# Nanobody edits against a Bacteroidota iron-sulfur cluster repair di-iron protein

Target sequence: MRLVAKKINELVTENYVYAAVLHYFGIEFYNYSNDTLAQVCKARNLNVEKVVSSLEAIHHQPKELPLNTYPADLVIEYLRHAHYVFINEKLPYMASLIENLDPQKIGNAHTIRDLQLLFPLFTEDFIHHIHEEEDTFFRYVMLLMGASQGHYNASKLHYEMEKNQVHLLAIEHDTHDDEMKGIRDITNNYYLDQNAHLHLRVLFMELQALEKDLQVHAKIENQILFPKALQLELKVKQMLKKRHHYN

Starting nanobody (VHH), numbered sequentially along the chain: QVQLVESGGGVVQAGGSLRLSCAASGSPFRIRVSAWYRQAPGNVRRLVAAITHRIGATNYEDSVRGRFTISRDNAENTVSLQMNSLKPEDTAIYYCNVLAYNFDTGEWETSWGQGTQVTVSS

Predicted complex (target, then binder):
Amino acid sequence: MRLVAKKINELVTENYVYAAVLHYFGIEFYNYSNDTLAQVCKARNLNVEKVVSSLEAIHHQPKELPLNTYPADLVIEYLRHAHYVFINEKLPYMASLIENLDPQKIGNAHTIRDLQLLFPLFTEDFIHHIHEEEDTFFRYVMLLMGASQGHYNASKLHYEMEKNQVHLLAIEHDTHDDEMKGIRDITNNYYLDQNAHLHLRVLFMELQALEKDLQVHAKIENQILFPKALQLELKVKQMLKKRHHYN
Amino acid sequence: QVQLVESGGGVVQAGGSLRLSCAASGSPFRIRVSAWYRQAPGNVRRLVAAITHRIGATNYEDSVRGRFTISRDNAENTVSLQMNSLKPEDTAIYYCNVLAYNFDTGEWETSWGQGTQVTVSS
């Protein structure tokens, strides 16, 4: 059966990732019980071919980048883009899924209410952490890169290196932690019984996907960026010692 | 492991106030989120209030909003719940819950206290 002829709930049952694509077109799957994709697109004046193309595109595997071979500034740009996607796309979508659950219709009413109270706090804390990281750690790494290329005042560089030390920044940011532990505990490790409502099933699958994305992000920070930053910091310190010796 | 000890419960007349405290101790740790839950007789445990330790953001269950205030002291590793304008419906066992990073294991841990009774008489 072609995608346009399938009901919205059938599409989302087949692949939960379709729920996210539909959301970005303004289609909230839980609002449609018997409507086909064609009917919803017609009623909303959406180009059905664009919607179908986007649904089919989820099967295309993105290119993996060998980030460990890239200079620190390109790793940072990759991480900044991931931060943008988390803040502007993934977290708002998750909030929408959680806020629009009806605890009275779905089992696990207490879990749902707890999620509705706690998820905004985790979101706010995560966004704050992202901004701190960009404003402190990423800025310091970029300073070190410029200095390694000869592009900084020695007195200012000394001050910033005394103020910011890579190993202390790493400890402060908890970049190796499991940020979703509290959510995983509230959901009993994303447990679903065989009769779970589709909305809850999509939510728990999306929470697990978010957790995997955050773990990959943390690994890039811990295993790629921090080691590159330590190497840069050492290089700059050695460069400054050489200049002091000859001048 | 992080160990949690609640205190401050007791019996109070309706309209009165109580301050609950939860002290965290044990291996070196850092708390990310603290919460107070309560369990009334015959009911399940329900979230009352939560606070993030880094930025101090809070959220409250609707029935306590404006009456209860959650706060934290990162230096003392404590979380507190100031309960004002208490009602008989607030009678419950109150439990502290903490999400903390354990520096010895390198893992995030969720811990529960043993509970402290709050009884509000009319």

All structures and binding effects here are computed, not measured.

## 1. I55T/N102R

The interface after I55T/N102R is predicted to be more stable, and this mutant becomes the running best. In CDR2, I55 rests against target E124 and H128. Threonine keeps that packing and adds a hydrogen bond to E124, so its hydroxyl plausibly suits this polar patch. CDR3 position 102 makes no lasting contact before or after, although its edit may still contribute.

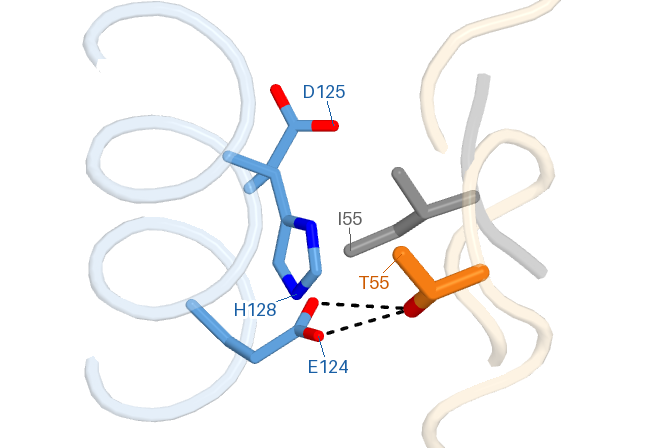
I55T beside target E124, D125 and H128, with the old side chain gray, the new one orange and target residues blue. Here and below, any dashes link polar atoms that lie close in one sampled model; some don't hold up in repeat predictions, and the text doesn't count them.

## 2. R54H/T58L/N59I

When R54H/T58L/N59I is introduced into the running best, predicted binding declines sharply. No reliable bound arrangement emerges, so only the old CDR2 contacts offer clues. R54 forms salt bridges with target D125 and E132, which a shorter, mostly neutral histidine is unlikely to keep. Isoleucine cannot reproduce the side-chain hydrogen bond from N59 to the backbone of target L117. T58 only grazes target L121.

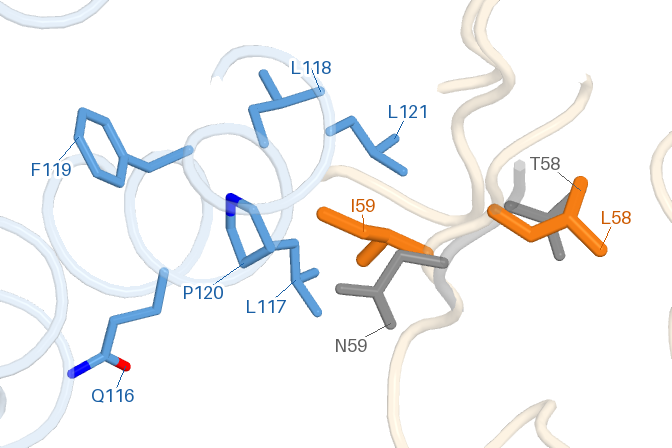
N59I and T58L near target L117 and L121, laid onto the earlier pose.

## 3. R32E/R54Y

With R32E/R54Y, the modelled affinity falls steeply. In CDR1, R32 pairs with target D125, whereas glutamate puts a negative charge beside both D125 and E179. Y54 packs against target H128 and H129 and hydrogen bonds to E132, but cannot replace arginine's salt bridges. Together, the edits suggest that this acidic surface favors positive partners.

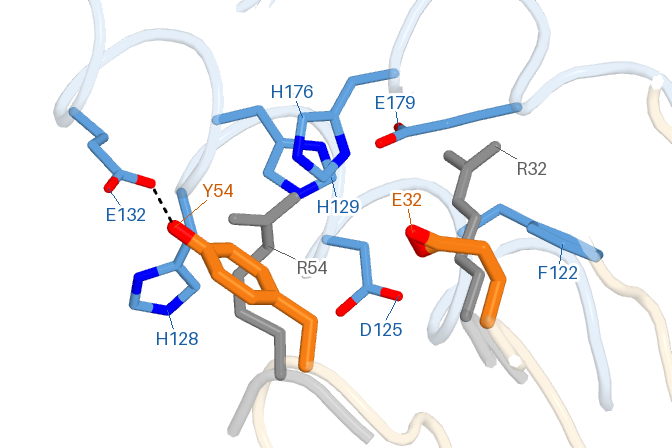
R54Y and R32E among target D125, H128, H129, E132 and E179.

## 4. A50F/Y101M

A50F/Y101M is predicted to hurt binding badly, and the model cannot place the mutant with confidence. A50 in CDR2 sits at the edge of target L118 and L121, where a phenyl ring may not fit. The CDR3 edit also removes the tyrosine that lies against target T175.

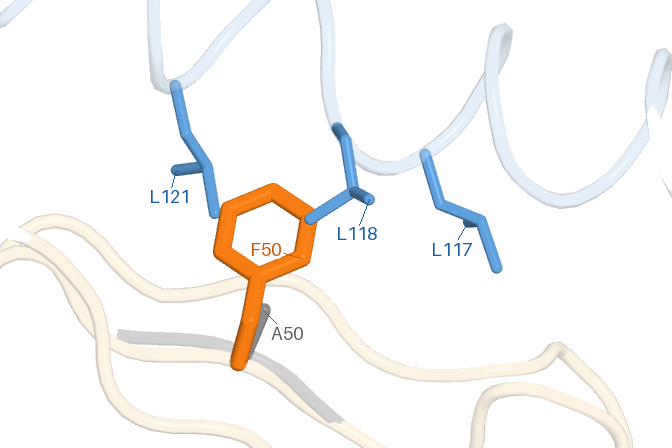
A50F near target L117, L118 and L121, laid onto the earlier pose.

## 5. R30K/T55S/A57Y

The R30K/T55S/A57Y change seems to do little to predicted binding, and the running best stays. In CDR1, K30 loses arginine's salt bridge to target E172 and hydrogen bond to T175. In CDR2, S55 keeps the hydrogen bond to target E124 but gives up threonine's packing, while Y57 gains packing on target P120, L121 and E124. Gains and losses may cancel.

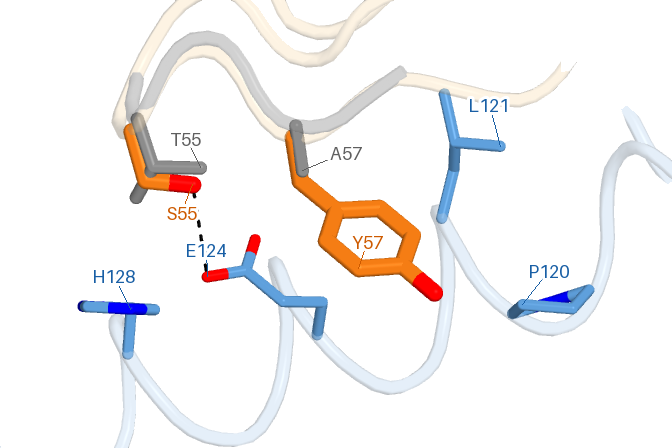
A57Y and T55S beside target P120, L121, E124 and H128.

## 6. R32Y/T52H/Y101F

The interface after R32Y/T52H/Y101F is expected to be far less stable, with no dependable binding geometry. Tyrosine lacks the charge that pairs R32 with target D125. In CDR2, histidine brings a polar ring to where T52 meets target L121, and F101 drops a hydroxyl near target T175. Any of these could contribute.

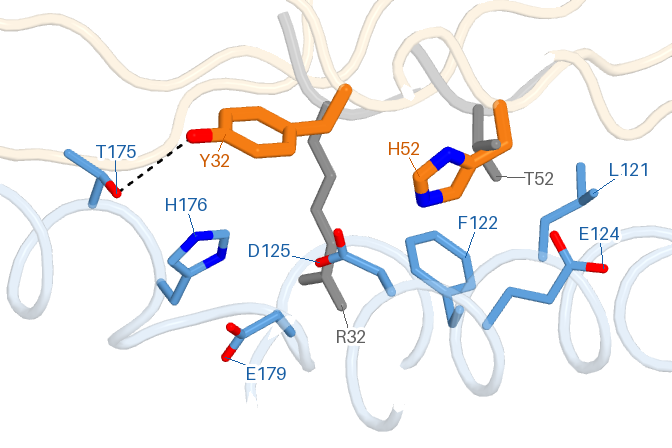
R32Y and T52H near target L121, D125 and E179.

## 7. V33I/Y101S/F103R

When V33I/Y101S/F103R is introduced, predicted binding improves, and all three edits carry forward. CDR1 position 33 shifts its packing from target F122 to L121. In CDR3, S101 trades tyrosine's contact with target T175 for a hydrogen bond to D174. R103 also leaves T175 and only brushes target I171 and E172. Binder R30 and R32 now form salt bridges with target D174, so this new polar network plausibly accounts for the gain.

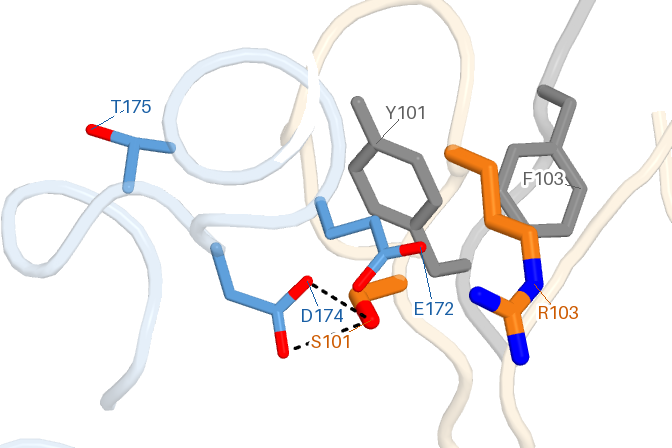
Y101S and F103R beside target E172, D174 and T175.

## 8. T55K/N59V/S101I

With T55K/N59V/S101I, the computed affinity falls a long way, and the mutant's placement is uncertain. Each edit replaces a small hydrogen-bonding side chain: T55 bonds to target E124, N59 to the L117 backbone and S101 to D174. Valine and isoleucine have no polar group to offer, and lysine may be too long despite its complementary charge.

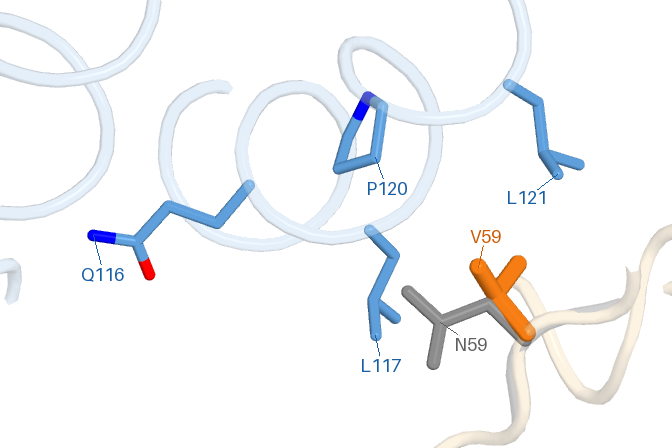
N59V near target L117, P120 and L121.

## 9. R32Y/I33G/N59G

R32Y/I33G/N59G greatly weakens predicted binding, leaving no trustworthy model of the complex. Tyrosine cannot keep the salt bridges from R32 to target D125 and D174. The glycines remove the side chains that meet target L121 and L117, and may also loosen the binder's loops.

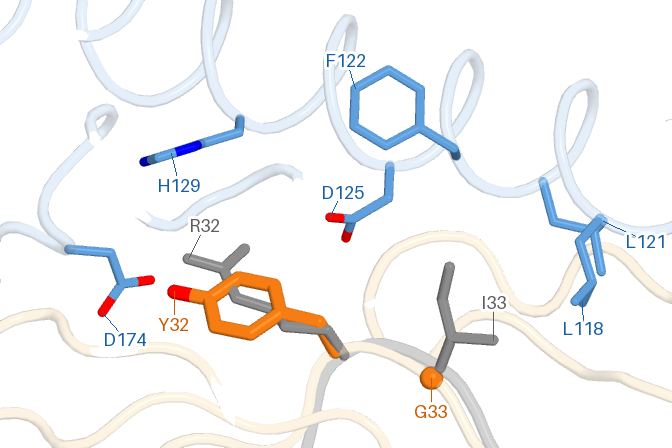
R32Y and I33G near target L121, D125 and D174, laid onto the earlier pose.

## 10. T52L/D104R/T105A

The T52L/D104R/T105A change seems to help predicted binding, and this mutant becomes the running best. T52 packs only on target L121, while the longer leucine also reaches E124 and D125. In CDR3, R104 gains just a glancing contact with target I171, and position 105 stays clear of the target. Broader packing is the most visible explanation, though swapping an acid for a base may also suit the acidic surroundings.

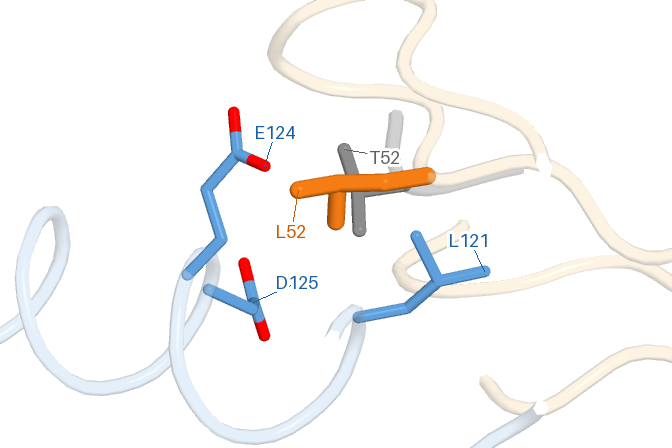
T52L against target L121, E124 and D125.

## 11. L52K/T110W

The interface after L52K/T110W is predicted to be less stable. K52 gains a salt bridge to target E124 but leaves L121. In CDR3, W110 exchanges threonine's hydrogen bond to target D185 for packing on L118, E179, K181 and G182. The binder shifts, and R30 and R32 lose their salt bridges to target D174, as does R54 to D125. The new contacts apparently do not make up for this.

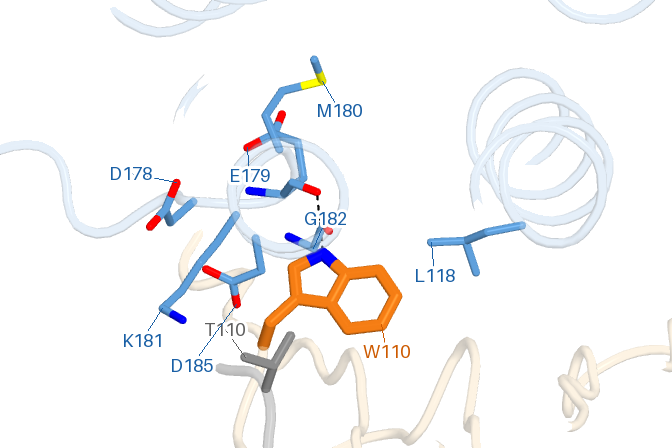
T110W among target L118, E179, K181, G182 and D185.

## 12. R30N/I33L/G106N

When R30N/I33L/G106N is introduced, modelled binding declines. Neutral N30 loses the salt bridge to target D174, and binder R32 lets go of D174 too, a likely cost. L33 still packs on target L121, although binder L52 no longer does. CDR3 position 106 skims target T175 and D178 both before and after.

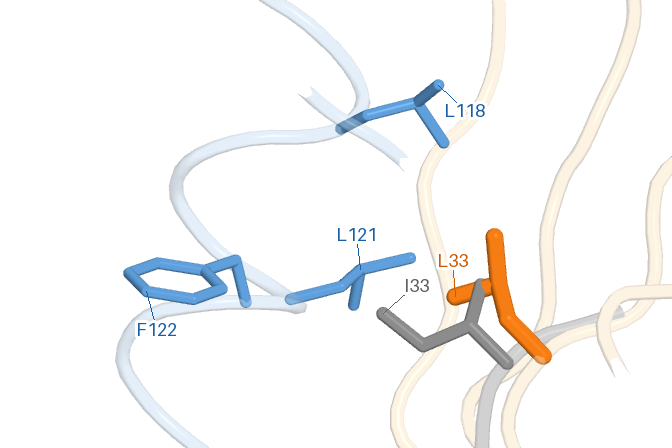
I33L near target L118, L121 and F122.

## 13. T58S/E107K/W108T

With T58S/E107K/W108T, the predicted affinity falls. In CDR3, W108 lies against target D178, E179 and K181 and hydrogen bonds to D178 and the T175 backbone. Threonine retains only a faint contact with D178, which probably weakens this side of the interface. Binder R32 also switches from target D174 to E179. Positions 58 and 107 have little contact to lose.

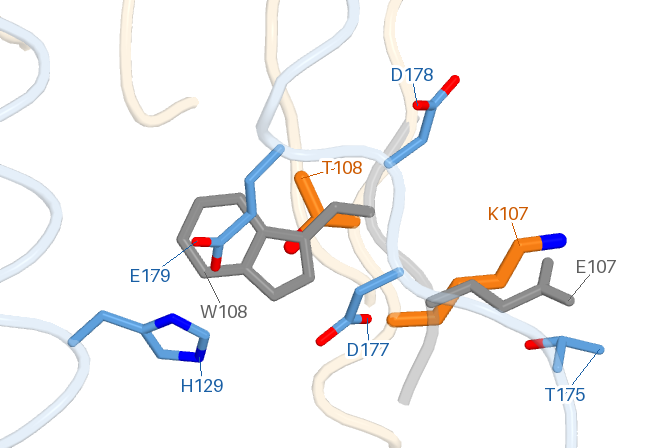
W108T and E107K near target T175, D178 and E179, with the old binder laid onto the new pose.

## 14. I33R/T55L/N59D

I33R/T55L/N59D is expected to hurt binding severely. The binder moves to a different pose, with R33 on target Y70 and L74, L55 grazing target M142 and D59 making no lasting contact. The original site plausibly disfavors charges beside target L121 and L117, and leucine cannot keep the hydrogen bond from position 55 to target E124.

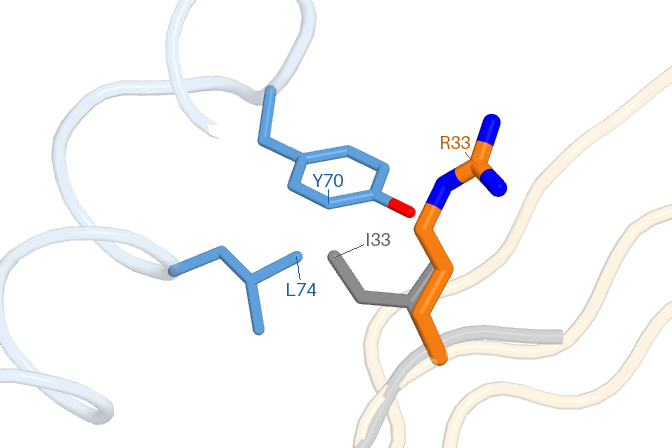
I33R beside target Y70 and L74, with the old binder laid onto the new pose.

## 15. I33V/I51Y/W108N

The I33V/I51Y/W108N change seems to leave predicted binding about the same, and it is not carried forward. V33 loses contact with target L121, which CDR2 position 51 only skirts with either side chain. Unlike threonine, N108 preserves packing on target D178 and K181 and hydrogen bonding to D178. Those contacts may matter more than the aromatic ring itself, though a new salt bridge from binder R32 to target E179 could be compensating.

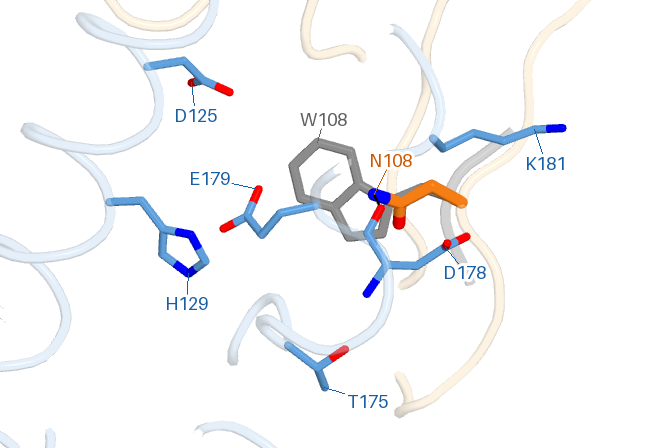
W108N near target T175, D178, E179 and K181.

## 16. A50K/L99N/R103N

The interface after A50K/L99N/R103N is predicted to be much less stable, and no convincing complex forms. K50 would put a long, charged side chain beside target L118 and L121, so crowding could explain both this result and the one with phenylalanine. In CDR3, N99 replaces the leucine that packs on target K181 and G182, while R103 has only a marginal contact with target E172 to lose.

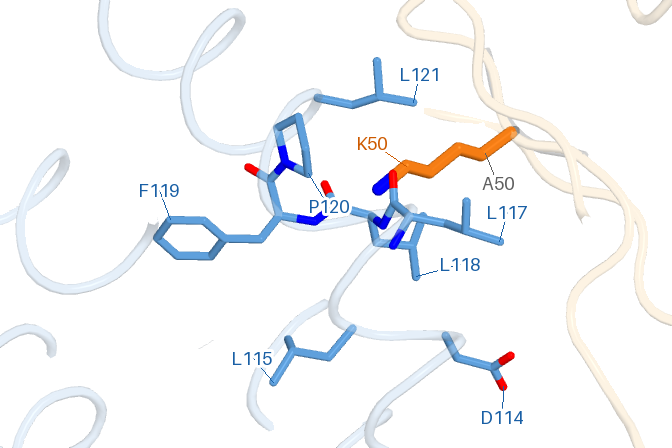
A50K near target L117, L118 and L121, laid onto the earlier pose.

## What the predictions favor

The overall best is mutant 10, which carries V33I/T52L/I55T/Y101S/N102R/F103R/D104R/T105A. It is predicted to bind far better than the starting nanobody, with a confidently modelled interface.

Final sequence: QVQLVESGGGVVQAGGSLRLSCAASGSPFRIRISAWYRQAPGNVRRLVAAILHRTGATNYEDSVRGRFTISRDNAENTVSLQMNSLKPEDTAIYYCNVLASRRRAGEWETSWGQGTQVTVSS

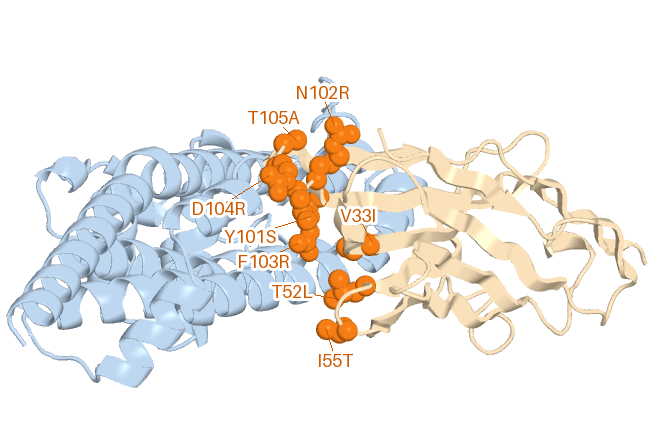
The final complex, with the target pale blue, the binder pale orange and side chains that differ from the start as orange spheres.

Every mutant combines edits, so preferences at single positions are inferences. The predictions favor arginines at binder positions 32 and 54, facing target D125, E132 and D174, with support from R30. They also favor compact hydrogen-bonding residues: T55 for target E124, N59 for the L117 backbone, S101 for D174 and T110 for D185.

Target L117, L118 and L121 appear to suit aliphatic partners, supplied by binder I33, L52 and framework L47. On the CDR3 side, L99 packs on target K181, and position 108 seems to need a side chain that stays against target D178 and K181, as tryptophan and asparagine do.

The predictions disfavor removing the arginine at 32 or 54, enlarging A50, replacing N59, and placing charges at 33 or 52 beside the target's leucines. Extra bulk or a new salt bridge is unlikely to help if it shifts the binder off its existing contacts.